# Side-chain preferences of a minibinder against ribosomal protein bL17

The target was large ribosomal subunit protein bL17 from *Fervidobacterium nodosum*.

Target sequence: MRHRMKRNKLNRYGSHRRSLMRNLAKEIIEHGTIMTTTVKAKVGKEYIEKLITKAVKAYKIKDENKEESIALRRQLFAELGDRKLVNKLVDEIAPKYTGRNGGYTRVIKVGQRRGDGAEVSVLQIVE

Starting binder sequence: DIDNFDALTPAEGQEITDMMIRALSPRKRAIFERRRKKYEGLPLGKKLRQYAKTFAYVAFMKLQ

All structures were predicted, and every binding outcome was computed from their interfaces rather than measured.

## The N-terminal loop and helix 1

The first design changed binder Asp3 to Ile, and predicted binding was much stronger. In the binder's N-terminal loop, Asp3 had rested against target Thr36 and formed a salt bridge with target Lys40. Isoleucine instead lay against target Met35, and the two backbones shared a hydrogen bond. Its neighbors also shifted: binder Asp1 lost a salt bridge to target Arg113 and gained a backbone hydrogen bond to Thr36, while binder Ile2 moved from target Met35 and Thr36 to Leu24 and Glu27. A nonpolar residue probably helped the loop settle along the target strand. This became the working design.

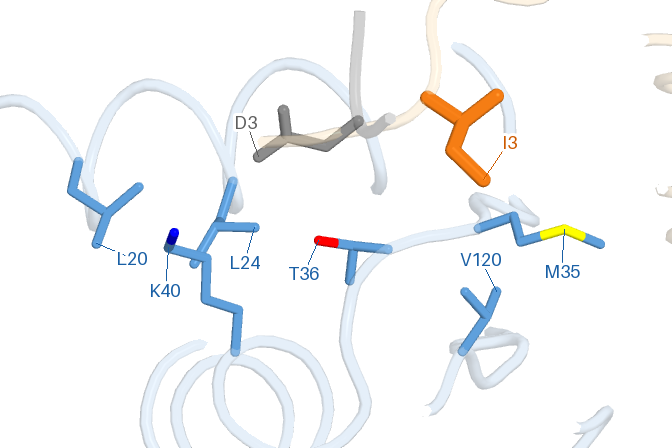
Binder Asp3 to Ile near target Met35, Thr36 and Lys40, with the old side chain in gray, the new one in orange and target residues in blue. Here and below, any dashes link polar atoms that lie close in one sampled model; some don't hold up in repeat predictions, and the text doesn't count them.

Changing binder Ala23 to Leu, in helix 1, was strongly disfavored by the calculation. Alanine had sat against target Val110, whereas the leucine variant could not be placed reliably on the target. Crowding was a plausible cause, although there were no dependable contacts to confirm it.

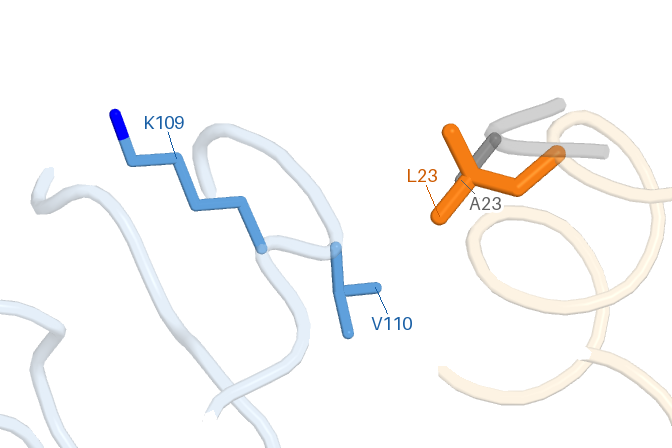
Binder Ala23 to Leu beside target Lys109 and Val110.

In the loop, the substitution of binder Ile2 to Gln was predicted to destabilize the complex. Isoleucine had touched target Leu24, Glu27 and Ile34. Glutamine kept Glu27 and reached Thr36, but left both hydrophobic partners. A new contact between binder Asp1 and target Thr37 apparently did not make up for that loss.

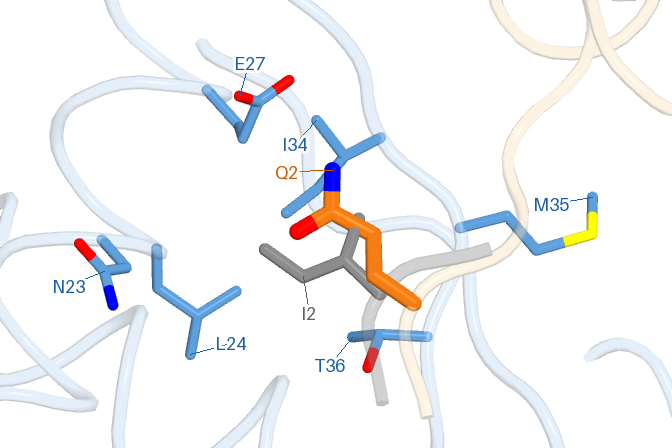
Binder Ile2 to Gln among target Leu24, Glu27, Ile34 and Thr36.

With binder Ile2 changed to Gly, predicted binding was also weaker. Glycine only grazed the target, and binder Asp1 lost its backbone hydrogen bond to target Thr36, although binder Ile3 gained contact with target Val120. Together, the two substitutions suggested that a hydrophobic side chain at position 2 helped to anchor the loop.

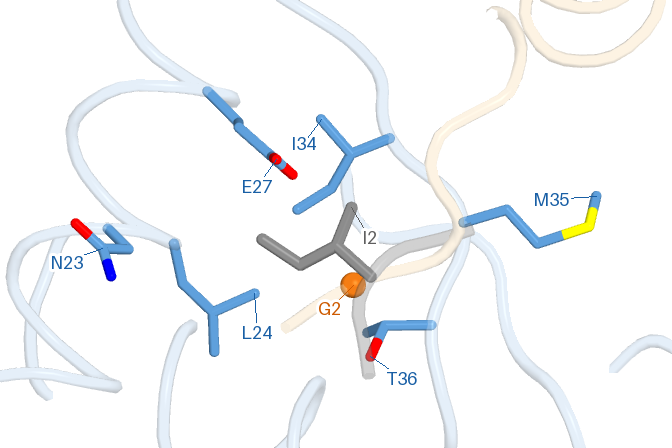
Binder Ile2 to Gly with target Leu24, Glu27, Met35 and Thr36.

The change of binder Ile3 to Lys was computed to be unfavorable. Both the packing and the backbone hydrogen bond with target Met35 disappeared, and the new positive charge lay near target Arg113, where repulsion was likely. Binder Ile2 also lost contact with target Ile34, and binder Glu15 lost a salt bridge to target Arg114.

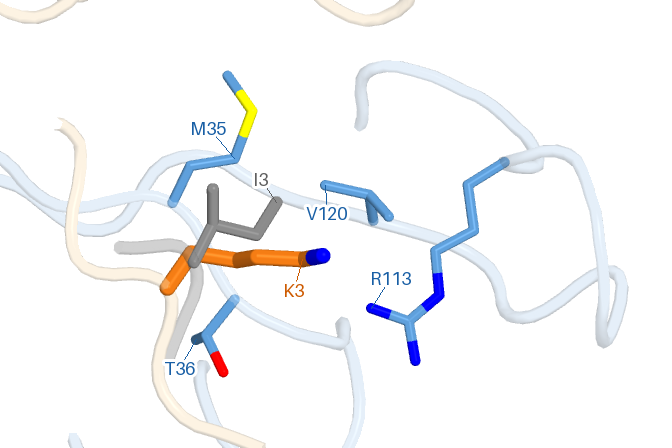
Binder Ile3 to Lys near target Met35 and Arg113.

The next design changed binder Ala23 to Glu and was disfavored by the calculation. Where alanine had fitted against target Val110, glutamate merely brushed Val110 and Lys109, forming no salt bridge with the lysine. A long, charged side chain seemed a poor replacement for a methyl group on this nonpolar spot.

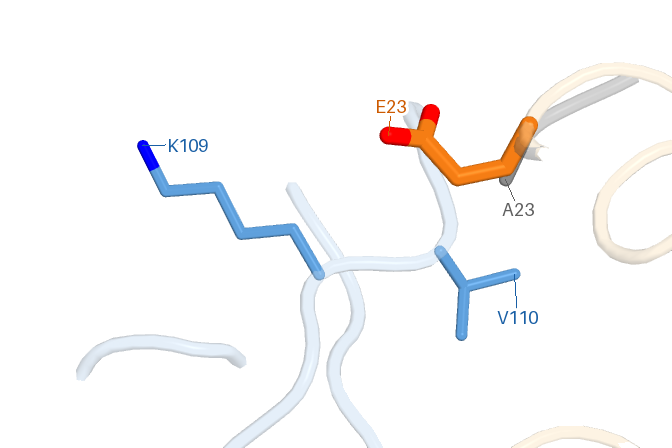
Binder Ala23 to Glu beside target Lys109 and Val110.

## The target strand bearing Thr33 and Met35

Predicted binding was weaker after binder Lys53, in helix 3, was changed to Leu. Both side chains lay against target Thr33, so the contacts did not explain the difference. The working design kept its lysine.

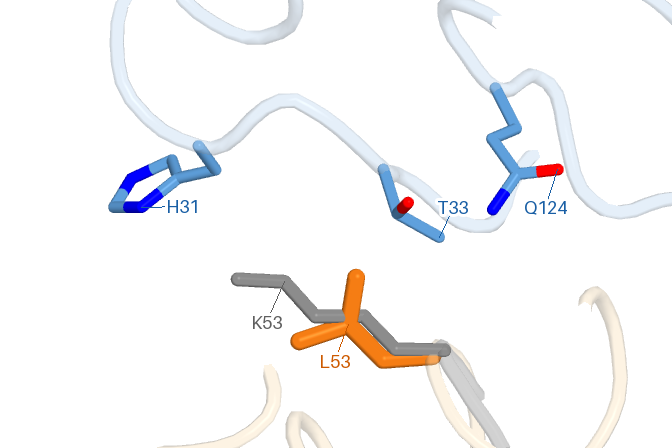
Binder Lys53 to Leu with target His31, Thr33 and Gln124.

Changing binder Phe5 to Ser left predicted binding about the same. The phenyl ring had rested on target Met35, while serine found no lasting partner, and binder Ile2 lost contact with target Ile34. However, binder Ile3 gained contacts with target Thr36 and Val120, as did binder Glu15 with target Arg113, which may have offset the losses. The substitution was not carried forward.

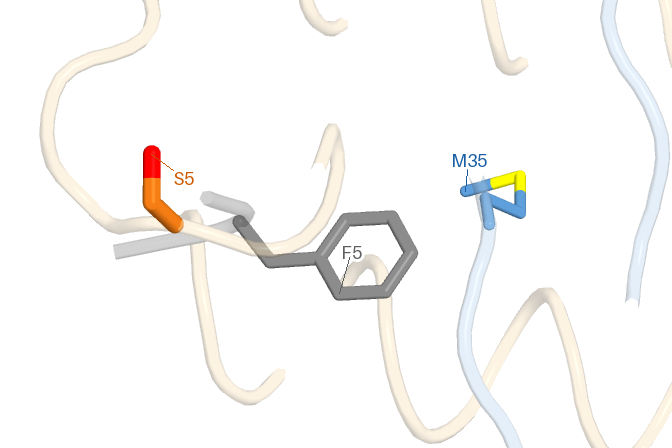
Binder Phe5 to Ser next to target Met35.

At the same loop position, binder Phe5 to Tyr was predicted to destabilize the complex. Tyrosine stayed against target Met35 and even added a hydrogen bond to its backbone, while the shifts elsewhere resembled those seen with serine. The contacts thus gave no clear explanation. One possibility was that removing water from the hydroxyl cost more than the new bond returned.

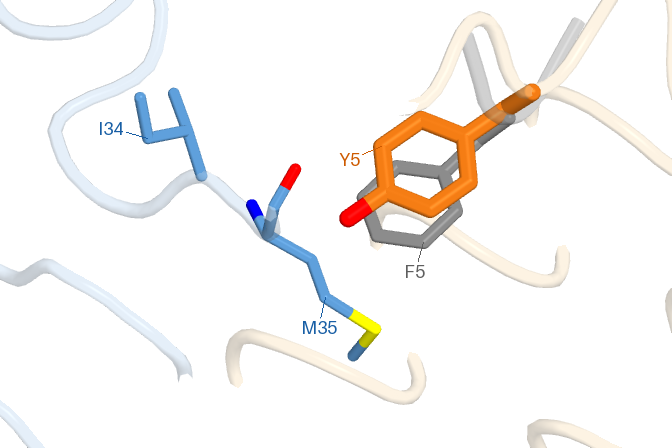
Binder Phe5 to Tyr next to target Ile34 and Met35.

## The surface around target Val120

The substitution of binder Met19 to Glu was computed to be highly unfavorable. From helix 1, methionine had stretched across target Val110, Gly111, Gln112, Arg113 and Val120. With glutamate, the prediction gave no trustworthy arrangement of the complex. This patch probably suited a flexible, nonpolar side chain, and burying a carboxylate there would be costly even with an arginine nearby.

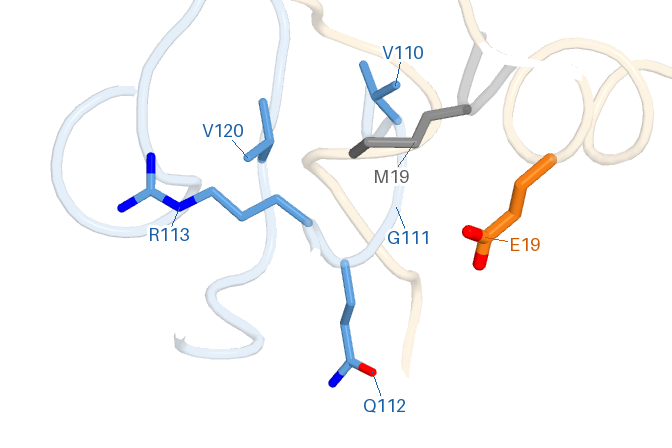
Binder Met19 to Glu, superimposed on the working design's pose, with target Val110, Gly111, Gln112, Arg113 and Val120.

A design changing binder Ile3 to Val was essentially neutral in the calculation. Valine preserved both the packing and the backbone hydrogen bond with target Met35, although binder Met19 lost contact with target Val120. The smaller branched side chain appeared sufficient to hold the loop, but Ile3 stayed in the working design.

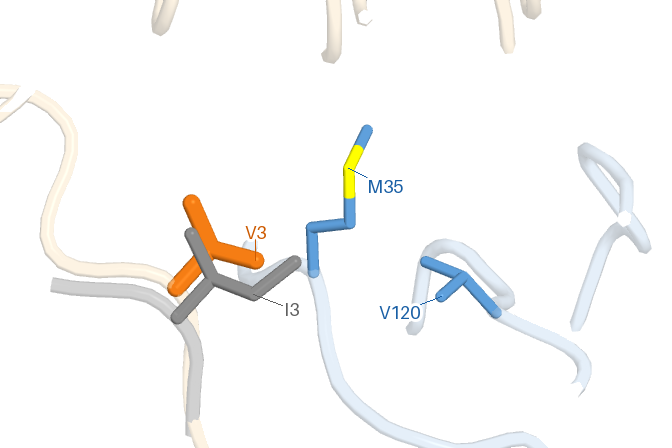
Binder Ile3 to Val with target Met35 and Val120.

## Helix 3

Changing binder Lys46 to Glu made little difference to predicted binding. Neither residue had a persistent contact with the target, which probably explained why a charge reversal was tolerated. Elsewhere, the salt bridge between binder Glu15 and target Arg114 was lost without evident cost. Lys46 was retained.

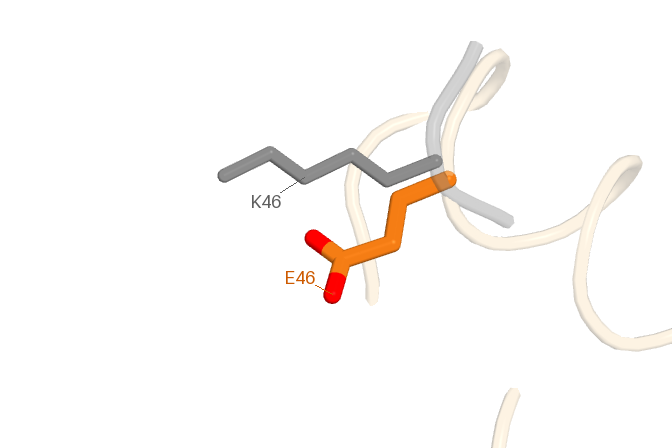
Binder Lys46 to Glu, with no target residue close enough to be drawn.

The substitution of binder Tyr57 to Asn was favored by the calculation. Tyrosine had only skimmed target Arg106, whereas asparagine formed hydrogen bonds with target Arg106, Gln124 and Glu127. Its compact amide, able both to donate and to accept hydrogen bonds, seemed better matched to this polar cluster. The gain came despite the loss of binder Glu15's salt bridge to target Arg114 and binder Met19's contact with target Val120. Asn57 joined Ile3 in the working design.

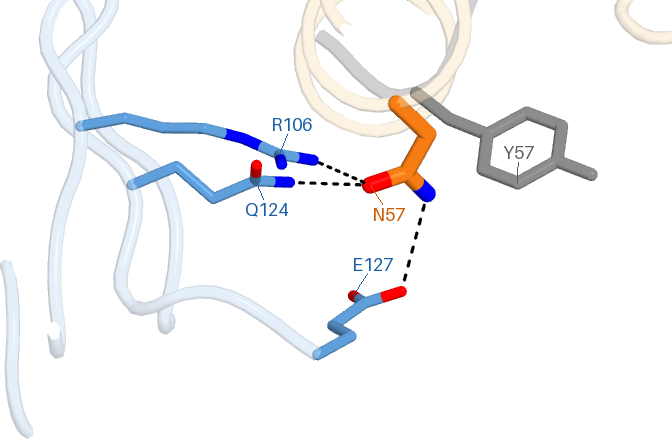
Binder Tyr57 to Asn among target Arg106, Gln124 and Glu127.

With binder Arg49 changed to His, predicted binding was largely unchanged. Histidine lay against target His31, as arginine had, and also touched Thr33, while binder Glu15 regained its salt bridge to target Arg114. Either side chain apparently served at this site, and the working design kept Arg49.

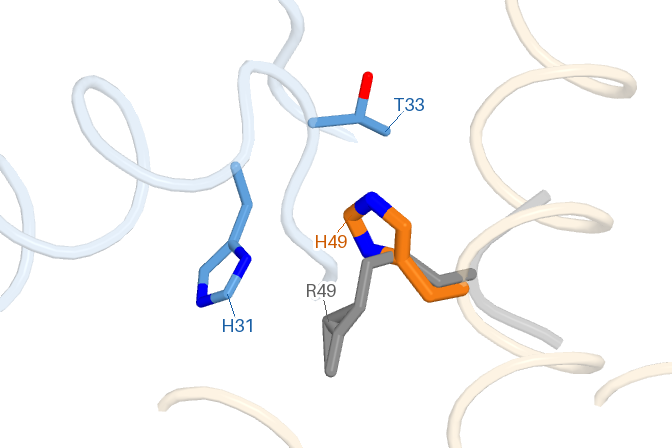
Binder Arg49 to His beside target His31 and Thr33.

Changing binder Phe60 to Ala was predicted to stabilize the complex. Alanine kept the contact that phenylalanine had made with target Arg106, and the gains appeared elsewhere on the helix: binder Lys53 formed a backbone hydrogen bond with target Gln124, and binder Ala56 met target Val122. Removing the bulky ring may have let helix 3 sit closer to the target's strands. Ala60 was carried forward.

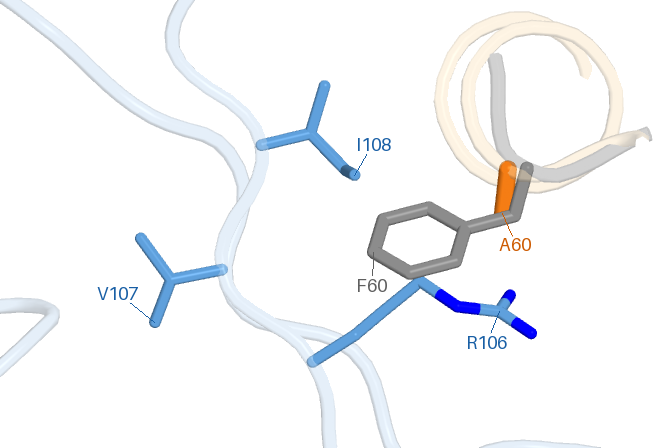
Binder Phe60 to Ala near target Arg106, Val107 and Ile108.

## Contacts with target Val110, Arg114 and Met35

Binder Ala23 to Leu was tried again, now alongside Asn57 and Ala60, and predicted binding was weaker than for the working design. This time leucine could be placed, and like alanine it touched target Val110, but binder Met20 lost contact with target Met35. The larger side chain may have propped helix 1 away from the surface.

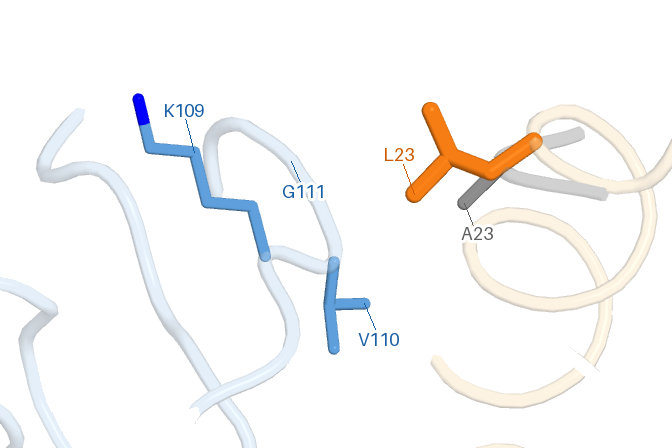
Binder Ala23 to Leu with target Lys109, Val110 and Gly111.

The calculation was indifferent to the change of binder Glu15 to Tyr, also in helix 1. Glutamate had lain against target Arg114 and hydrogen-bonded to its backbone. Tyrosine kept only the packing, which suggested that the hydrogen bond contributed little. The substitution was not adopted.

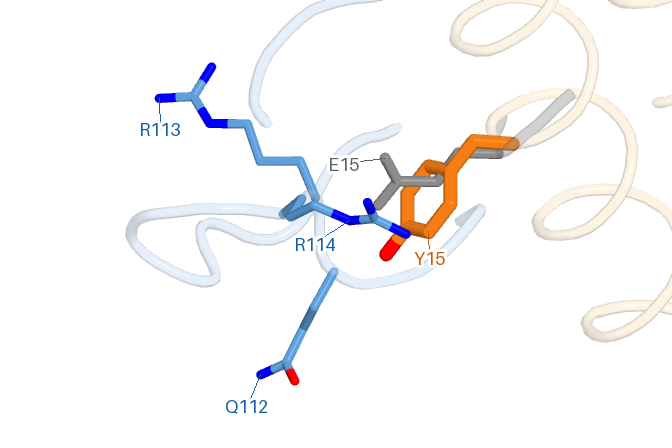
Binder Glu15 to Tyr near target Gln112, Arg113 and Arg114.

Predicted binding stayed about level when binder Ile3 was changed to Met. Like isoleucine and valine, methionine rested on target Met35 and maintained the hydrogen bond between the backbones. Nonpolar character therefore seemed to matter more here than branching or exact size. Ile3 was kept.

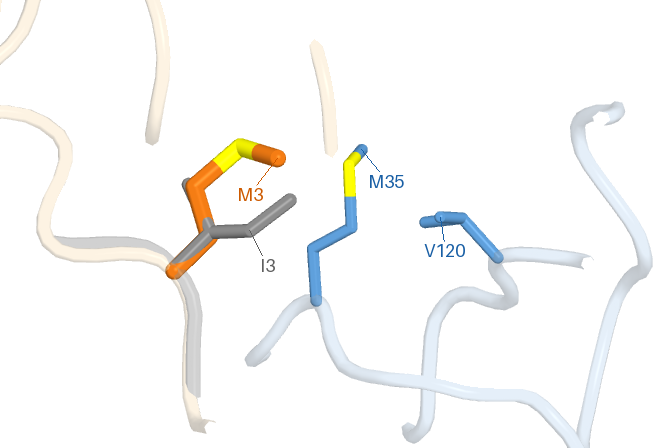
Binder Ile3 to Met with target Met35 and Val120.

Changing binder Glu15 to Gly was computed to be roughly neutral. The packing and hydrogen bond with target Arg114 vanished, and no stable contact replaced them. Together with the tyrosine variant, this implied that position 15 touched the target without adding much to predicted affinity. The working design remained as it was.

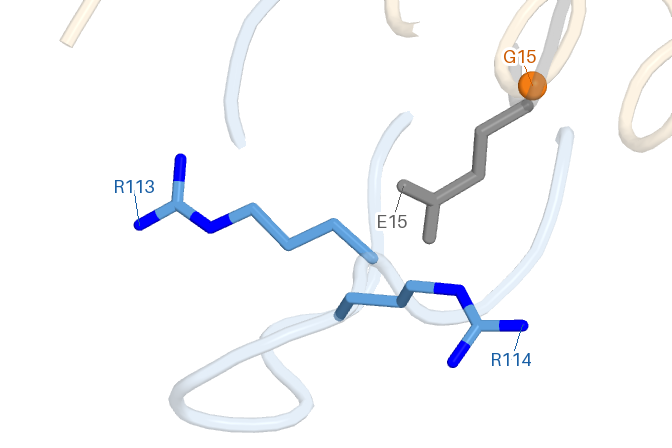
Binder Glu15 to Gly beside target Arg113 and Arg114.

## The interface as a whole

The best design combined Asp3 to Ile, Tyr57 to Asn and Phe60 to Ala, and its predicted binding was much stronger than that of the starting sequence. Its interface was modelled with confidence.

Final binder sequence: DIINFDALTPAEGQEITDMMIRALSPRKRAIFERRRKKYEGLPLGKKLRQYAKTFANVAAMKLQ

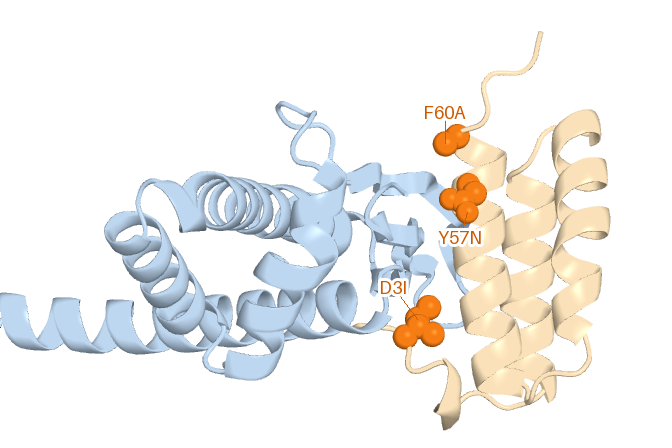
The final complex, with the target in pale blue, the binder in pale orange and the side chains that differ from the start as orange spheres.

In the binder's N-terminal loop, the predictions favored hydrophobic residues. These were isoleucine at position 2, against target Leu24, Glu27 and Ile34, and isoleucine, valine or methionine at position 3, where the backbone paired with target Met35. Glutamine or glycine at position 2 was disfavored, as was either charge tried at position 3. Position 5 accepted phenylalanine or serine, while tyrosine was computed to be unfavorable.

On helix 1, the predictions favored binder Met19 spread over the target segment from Val110 to Arg113, with a small alanine at position 23 against target Val110. The substitutions to avoid were glutamate at either position and leucine at position 23.

On helix 3, they favored a short polar side chain, Asn57, that hydrogen-bonded to target Arg106 and Gln124, together with a small residue at position 60. Both were preferred to the aromatic residues they replaced, and lysine was preferred to leucine at position 53. Binder positions 15, 46 and 49 tolerated the substitutions tried. Overall, the predictions favored nonpolar side chains around target Met35 and Val110, and compact side chains where helix 3 met the polar surface around target Arg106.